# Varying a minibinder against a bacterial fatty acid metabolism regulator

The binder covered a mostly helical surface of the bacterial fatty acid metabolism regulator protein. A tyrosine and a leucine formed a hydrophobic patch there, bordered by charged side chains and short stretches of loop.

Target sequence: MSPELNRARTQDQKLFRRQQILDAAQAHFKDVGYEAFSMANLAKLSGVAKGTLYLYFTTREEVFLALYGQSLVRWSEAFISGLPAAMHDRDYCQRLHSTAMADEGFVPLIVRLEHIIEHNVSFARLIESKRLFAKRLGHVAEASATVLGLTQTQAQALVKAMGVLLVGVSGADQGPNLQGESVPHDVQEFIDGFASEKLFVTNACFIIRGIRADDGSTA

Starting binder, 87 residues: MNLDGLNRNEALEAIVERLAEIPDDDSISEMFDEFIKALELEDMDDDIAFKLFAKFLKEDGVAEEYAEEKEEYIEQVDDEYEELMRR

Predicted starting complex, target first:
């Protein structure tokens, strides 16, 4: 076997093994969530020894970074797939929110991405992931520019702002369960104002209006 | 490979000899378990224990492909490694 063919086969075997671990990690994450995710259980679920797992993913956060990358790919594809030639701002914002929520891992991972996950991975893994993020968010920006009638620069700013907004509203559903409690009307109205879908869509629409109005002028 | 009955330094030398000969994923995983036993790291977090193991591989020049990939993690445990190996 030629050295070039043998190297290609060895690389394919490593990629296959890595993906087997990630498939088990996706299932484990879906079952137990972020906090209860366990590298010991992942090794069992993927059928590999702990040492082998750590060879491919040296930290738990390397696994989460890879899972987020997969969620971002799935989200971007779901968002772009079947887009009409033009959209009203509100329909765009609702689509962005609903596609983000459809992937069970996307939101739990993005809210932890920059301040936890990225602090516990190698520089090489971080750079690799940021390139993937830039590529996929670039595709979303191109599609957004088309359907909203924005410039590419406006659409890039929009996509960044939507990511920030999505992270910010995601805590709204994390409050204590008040079912069965007698909540005063004014307190209930305050709580209802933080409903994550309504809060996202309302503020996302404001952002688009602001971006359209800031047509090259300083805000 | 049975490393029972070896003192700590003998066990570590045997790990190096095994990985100098066969540095595949299965051998590295088996020797990680032996490293944990030799240094009595069973109560240590597995991720920290693995980083210490990766540094051990680097210091003894075995399984260099895997040690190189872990360089940034190895640096995180330099002080812990020095203390561990002084024991």
């Amino acid at each position: 076997m030629s050295p070039e063919l043998n190297r290609a086969r060895t690389q394919d075997q490593k990629l296959f093994r890595r993906q087997q671990i990630l498939d088990a990690a996706q299932a484990h994450f879906k079952d137990v969530g972020y906090e209860a995710f366990s590298m010991a259980n992942l090794a069992k679920l993927s059928g590999v020894a702990k040492g082998t797992l750590y060879l491919y993913f040296t930290t738990r956060e390397e696994v989460f970074l890879a899972l987020y990358g997969q969620s971002l790919v799935r989200w971007s594809e779901a968002f772009i797939s079947g887009l009409p030639a033009a959209m009203h701002d509100r329909d765009y914002c609702q689509r962005l929110h609903s596609t983000a929520m459809a992937d069970e891992g996307f939101v739990p991972l993005i809210v932890r991405l920059e301040h936890i996950i990225e602090h516990n991975v190698s520089f090489a893994r971080l750079i690799e992931s940021k390139r993937l993020f830039a590529k996929r968010l670039g595709h979303v920006a191109e599609a957004s520019a088309t359907v909203l009638g924005l410039t590419q620069t406006q659409a890039q700013a929009l996509v960044k702002a939507m990511g920030v907004l999505l992270v910010g509203v995601s805590g709204a559903d994390q409050g204590p369960n008040l079912q069965g409690e007698s909540v005063p009307h004014d307190v209930q109205e305050f709580i209802d104002g933080f409903a994550s879908e309504k809060l996202f869509v309302t503020n996302a629409c404001f952002i688009i209006r602001g971006i359209r109005a800031d047509d090259g002028s300083t805000a | 490979m049975n490393l029972d009955g070896l003192n700590r330094n003998e066990a570590l030398e045997a790990i190096v000899e095994r990985l100098a000969e066969i540095p595949d994923d299965d051998s590295i995983s088996e020797m990680f378990d032996e490293f944990i036993k030799a240094l009595e790291l069973e109560d240590m977090d597995d991720d920290i224990a693995f980083k210490l193991f990766a540094k051990f591989l680097k210091e003894d020049g075995v399984a260099e492909e895997y040690a190189e990939e872990k360089e940034e993690y190895i640096e995180q445990v330099d002080d812990e490694y020095e203390e561990l190996m002084r024991r």

Binder helices 2 and 3 lay against the target's K50–Y56 segment, while helix 4 reached from that segment to target T58–E62 and V121–F123. All structures and binding outcomes were computed by a model, not measured. Each candidate was built from, and compared with, the best design so far, called the baseline. Changes always refer to the binder.

## 1. F50W

My reading of the prediction was that F50W greatly weakened binding. Binder F50, on helix 3, had rested against target Y54 and L55, and the tryptophan variant could not be placed reliably. The larger ring was probably too bulky for that space.

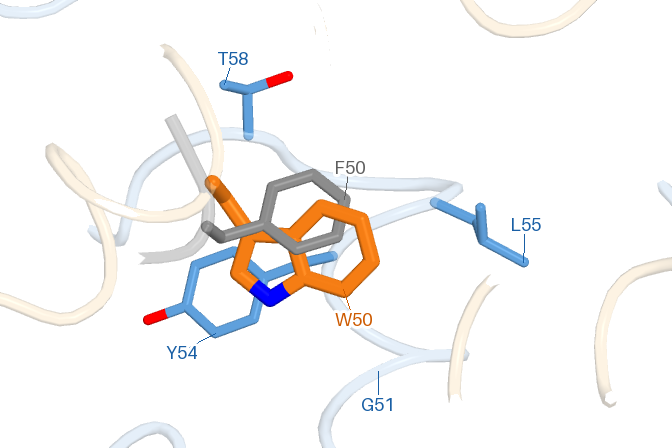
F50W beside target G51, Y54, L55 and T58, with the old side chain gray, the new one orange and target residues blue. These views use one predicted model apiece and draw its polar contacts as dashes; some don't hold up in repeat predictions, and the text doesn't count them.

## 2. A11V and Y73L

The predicted binding outcome for A11V with Y73L was a large loss against the baseline. Binder A11, on helix 1, had no lasting target contact. Binder Y73, on helix 4, had touched target T58, T59, E62, V121 and S122, hydrogen-bonding to E62 and the S122 backbone. No convincing complex formed, and Y73L was the likelier cause, though this pair could not establish that.

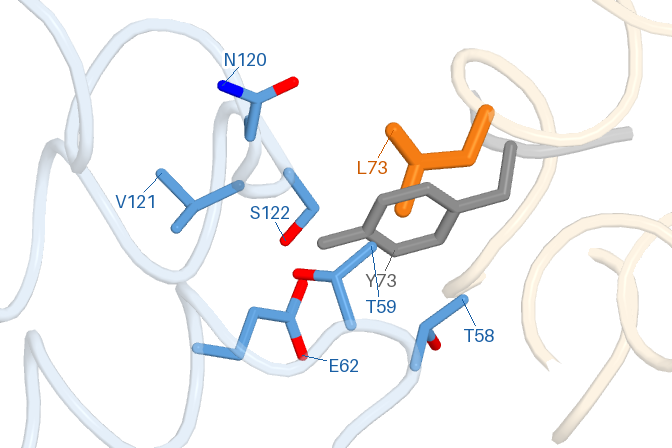
Y73L among target T58, T59, E62 and N120–S122.

## 3. Y73L

Relative to the baseline, Y73L alone sharply weakened the modelled association. The binder's placement was again uncertain, so this change sufficed without A11V. Leucine lacks both tyrosine's flat ring and its hydroxyl, and presumably could not link target E62 with the loop around S122.

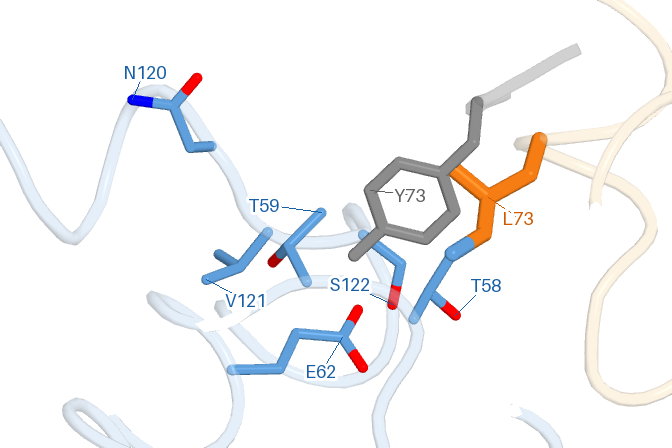
Y73L as a single change, near target T58, T59, E62 and S122.

## 4. D46E

I took the prediction to mean that D46E weakened binding. Binder D46, on helix 3, had leaned on target K50 and Y54 and formed a salt bridge with that lysine. The variant had no dependable bound arrangement. Glutamate keeps the charge but adds a methylene, which suggested that length mattered here.

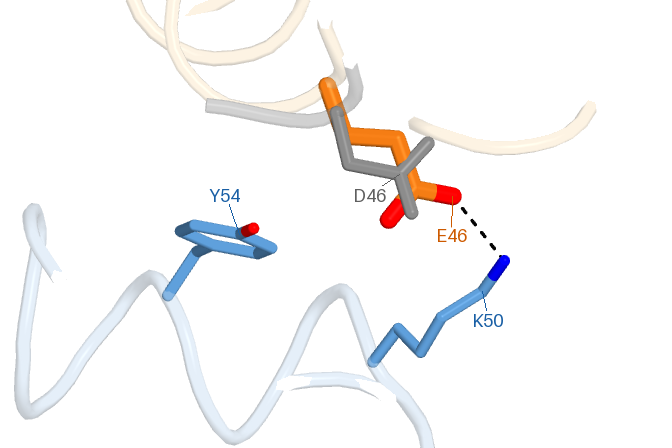
D46E next to target K50 and Y54.

## 5. S29L and Y73R

For S29L with Y73R, the computed outcome was a heavy loss in binding. Binder S29, on helix 2, had sat against target G51, where the absence of a side chain allows a close approach. Leucine may have crowded that spot, and flexible arginine may have replaced the ring of binder Y73 poorly. The complex was unresolved, and the two effects could not be separated.

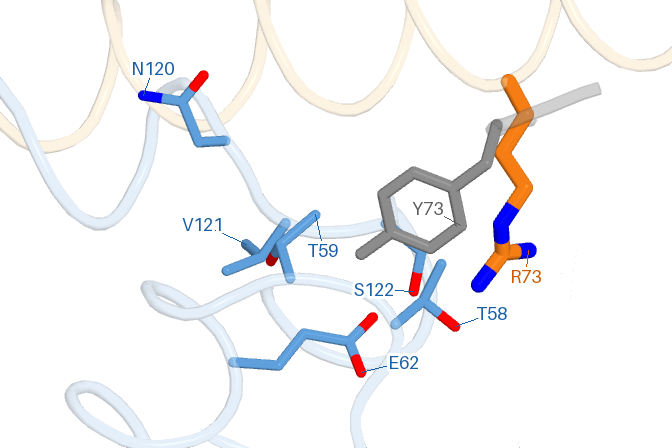
Y73R, laid onto the earlier design's pose, near target T58, T59, E62 and S122.

## 6. K70L

Compared with the baseline, K70L weakened the predicted association. Binder K70, on helix 4, had hydrogen-bonded to target T58 and the backbone of target Y54 and L55, while also lying against L55 and T58. A leucine side chain cannot donate such bonds, which may explain why the model settled on no clear placement. The starting design remained the baseline.

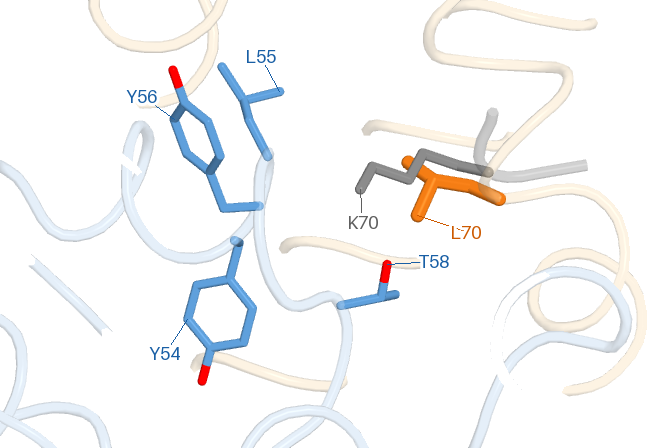
K70L beside target Y54, L55, Y56 and T58.

## 7. D25E

My expectation from the model was that D25E greatly strengthened binding. Binder D25, on helix 2, had touched target L55 and hydrogen-bonded to target Y56. Glutamate kept both contacts, added packing against Y56 and formed a salt bridge with target R17. The extra methylene plausibly let the carboxylate reach the arginine without leaving the tyrosine. This candidate became the baseline.

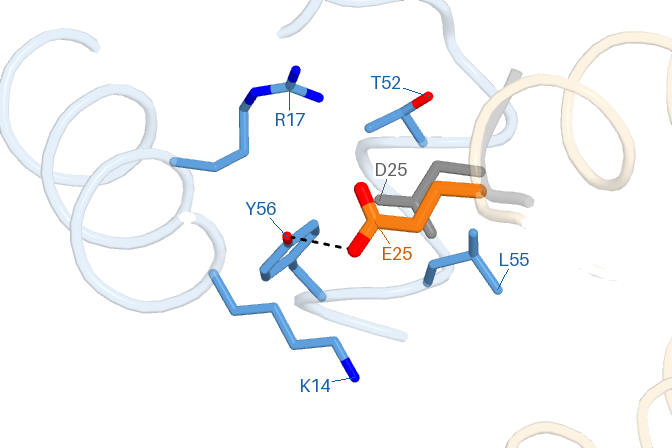
D25E with target K14, R17, T52, L55 and Y56.

## 8. E72Y and Y73T

Against the new baseline, the predicted outcome for E72Y with Y73T was a large loss. Binder E72, on helix 4, had contacted target S122 and F123 and hydrogen-bonded to the F123 backbone. No trustworthy complex emerged. Removing that carboxylate and the neighbouring ring of binder Y73 probably loosened the hold on this loop, though neither change was isolated.

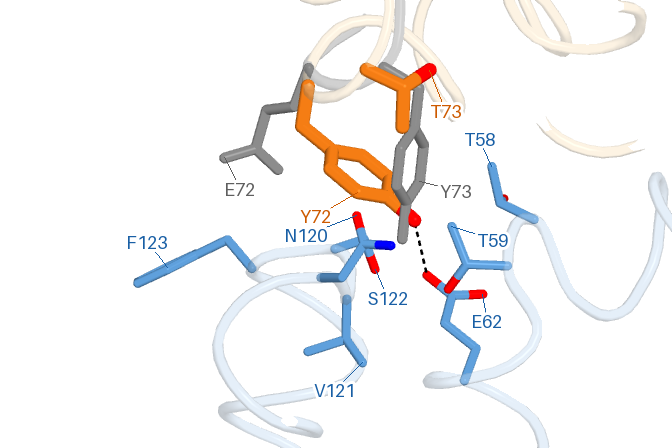
E72Y and Y73T near target T58, T59, E62 and N120–F123.

## 9. E25F and Y66Q

Relative to the baseline, E25F with Y66Q severely weakened the computed association. Phenylalanine could not reproduce the polar bonds from binder E25 to target R17 and Y56. Glutamine removed the ring that binder Y66, on helix 4, had set against target L55. Either change might have accounted for the binder's uncertain position.

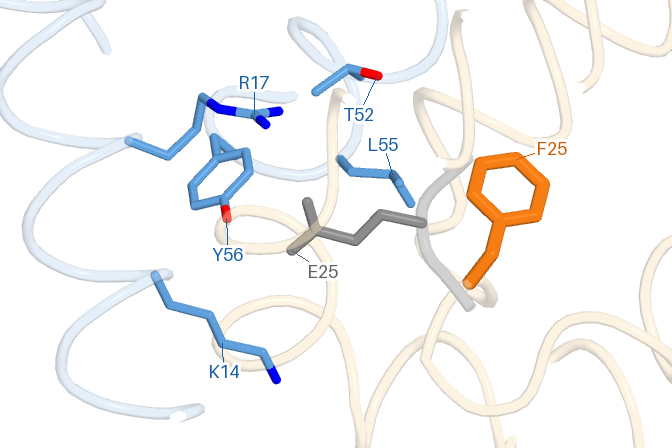
E25F, overlaid on the earlier design's pose, beside target R17, L55 and Y56.

## 10. S29P and K51R

I judged from the prediction that S29P with K51R made binding much weaker. In this baseline, binder S29 touched target G51 and hydrogen-bonded to the target T52 backbone, whereas binder K51, on helix 3, only grazed target T59. The variant's docking was unreliable. Proline has no hydroxyl and tends to distort helices, making it the stronger suspect, but it was not tested alone.

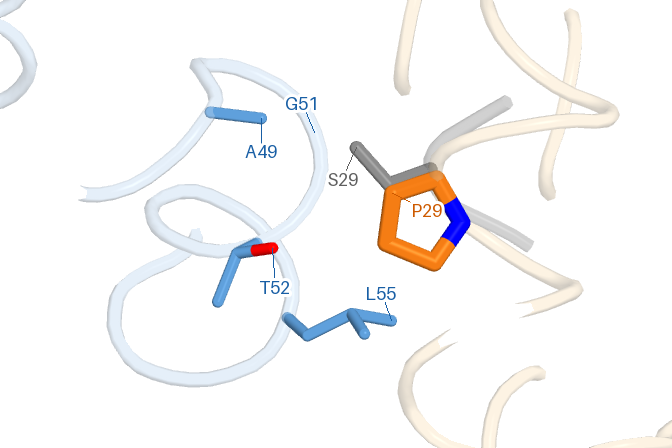
S29P beside target A49, G51, T52 and L55.

## 11. E25H

The modelled binding outcome for E25H was a large loss against the baseline. No well-defined interface replaced the contacts of binder E25 with target R17, L55 and Y56. Histidine can hydrogen-bond but is rigid and mostly neutral, so this single change supported a preference for a flexible acid near the arginine.

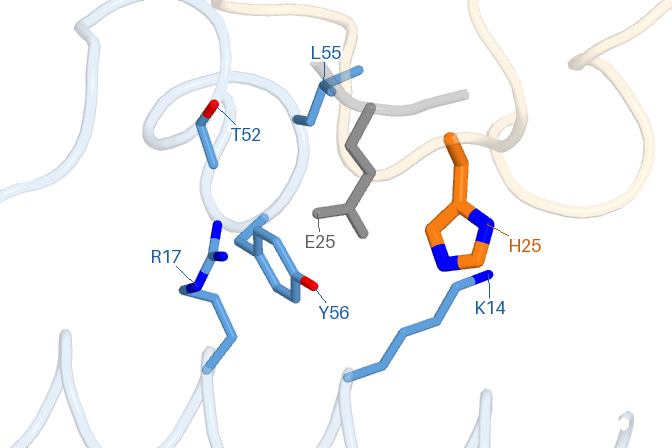
E25H, superimposed on the earlier design's pose, near target R17, L55 and Y56.

## 12. E25M and E72L

Set against the baseline, E25M with E72L greatly weakened the predicted association. Both changes traded a carboxylate for a nonpolar group, one facing target R17 and Y56 and the other the target F123 backbone. The bound geometry was left in doubt. Hydrophobic packing apparently could not replace polar bonding at one or both sites.

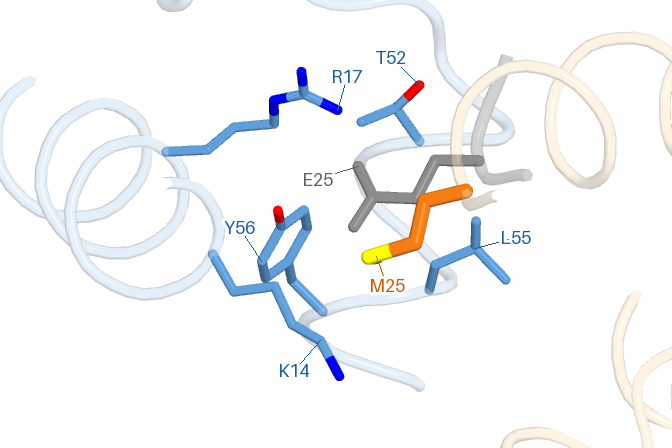
E25M with target K14, R17, T52, L55 and Y56.

## 13. N7G and D47M

My reading of the model was that N7G with D47M strengthened binding. On binder helix 3, D47 had touched only target Y54, while the longer M47 also reached target T59. Elsewhere, binder K70 stopped packing against target T58. Binder position 7, in a loop, made no persistent target contact before or after. Methionine's reach was a plausible cause, but an indirect effect of glycine remained possible. Both changes were carried forward.

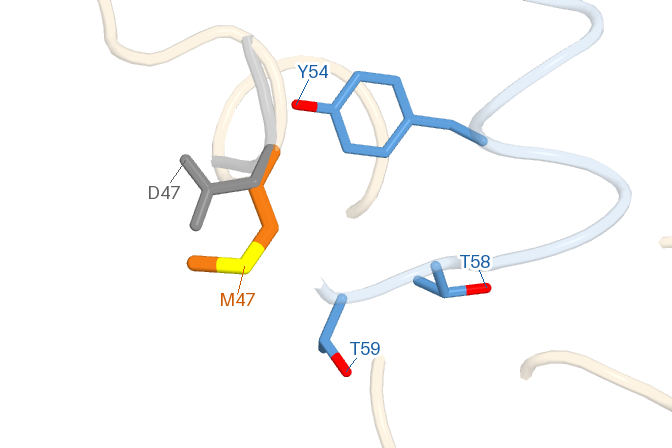
D47M beside target Y54, T58 and T59.

## 14. E25D and Y66T

For E25D with Y66T, the computed binding outcome was a steep loss. In this baseline, binder E25 contacted target L55 and Y56, although its salt bridge to R17 was not evident, and binder Y66 also touched L55. The variant could not be positioned with confidence. Undoing the favorable change of candidate 7 probably contributed, and replacing a ring with the small threonine may have too.

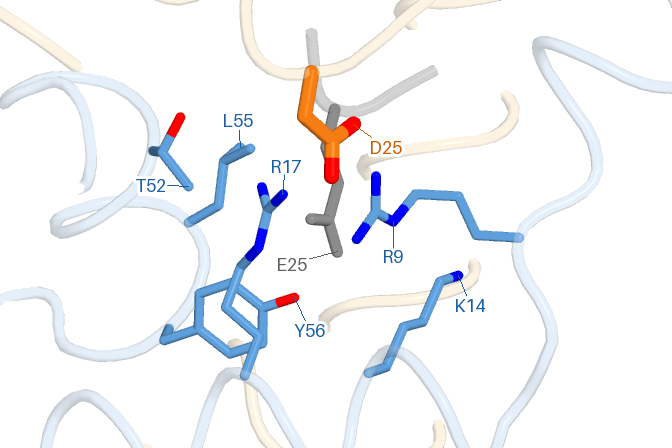
E25D near target R9, K14, R17, L55 and Y56.

## 15. M47E and A54M

Relative to the baseline, M47E with A54M strengthened the modelled association. Binder E47 kept methionine's packing against target Y54 and T59 and added a hydrogen bond to the target R60 backbone, despite lying near the like charge of target E61. Binder position 54, also on helix 3, had no consistent target contact in either form, while binder F50 and K70 gained packing against target T58.

Glutamate may have combined useful reach with a hydrogen-bond acceptor, or binder M54 may have adjusted its neighbours. Both changes entered the baseline, with their contributions unresolved.

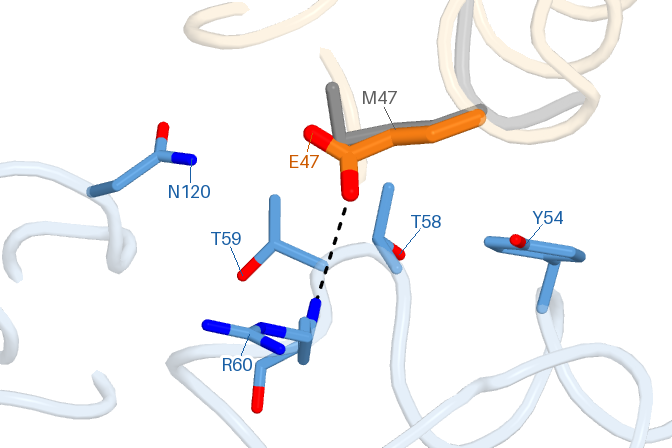
M47E with target Y54, T58, T59, R60 and N120.

## 16. I36V and D46N

I concluded from the prediction that I36V with D46N left binding about the same. Binder I36, on helix 2, had only brushed target K50, and valine made no regular contact. Binder N46 still lay against target K50 and Y54 but lost the salt bridge. Together with candidate 4, this suggested that size mattered more than charge at position 46, unless I36V masked a cost. Neither change was kept.

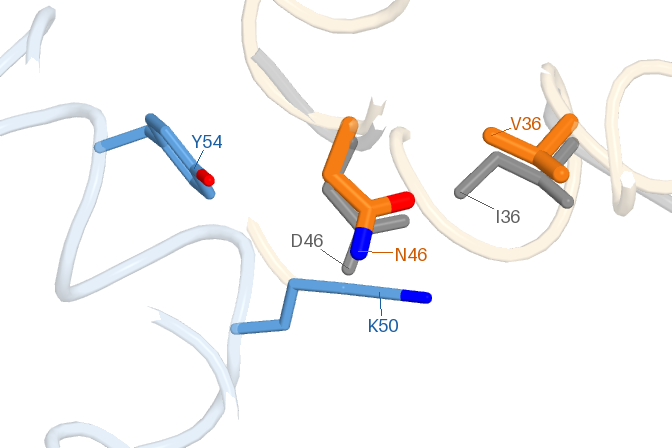
D46N and I36V beside target K50 and Y54.

## 17. F50V and Y73K

The predicted outcome for F50V with Y73K was a large loss of binding against the baseline. Binder F50 had covered target Y54, L55 and T58, and valine was probably too small to do so. Lysine might have paired with target E62 but lacked the broad face of binder Y73. No credible bound structure resulted, and the loss could not be assigned to either change.

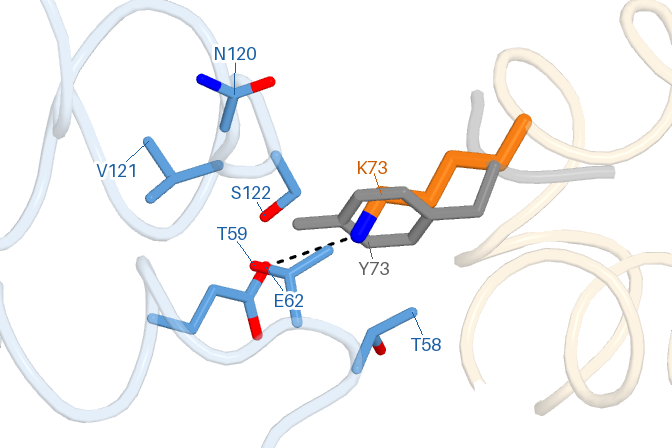
Y73K among target T58, T59, E62 and N120–S122.

## The resulting design

Candidate 15 was the best overall, with much stronger predicted binding than the start and a confidently modelled interface. Its net changes were N7G, D25E, D47E (by way of methionine) and A54M.

Final binder: MNLDGLGRNEALEAIVERLAEIPDEDSISEMFDEFIKALELEDMDDEIAFKLFMKFLKEDGVAEEYAEEKEEYIEQVDDEYEELMRR

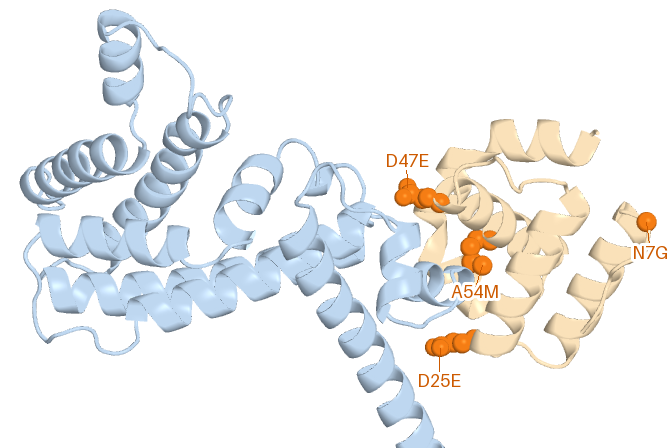
The whole final complex, with the target pale blue, the binder pale orange and side chains that differ from the start as orange spheres.

## What this target wants from a binder

The predictions favored hydrophobic cover over target Y54 and L55, surrounded by polar groups of suitable length. Binder F50 supplied that cover with I28 and Y66, and phenylalanine was strongly preferred to tryptophan. Binder K70 offered a hydrogen-bond donor to the target backbone and T58. Binder Y73 linked target E62 with the S122 loop, and every candidate that replaced it fared far worse.

Among the binder's polar positions, the predictions favored glutamate at 25, facing target R17 and Y56, and a short side chain at 46, either aspartate or apparently asparagine. Support for a longer side chain at binder position 47, and for keeping the small S29, aromatic Y66 and acidic E72, came only from paired changes and was less certain.

The predictions argued against enlarging binder residues 46 or 50, making 70 nonpolar, removing the tyrosine at 73, and shortening or neutralizing the acid at 25.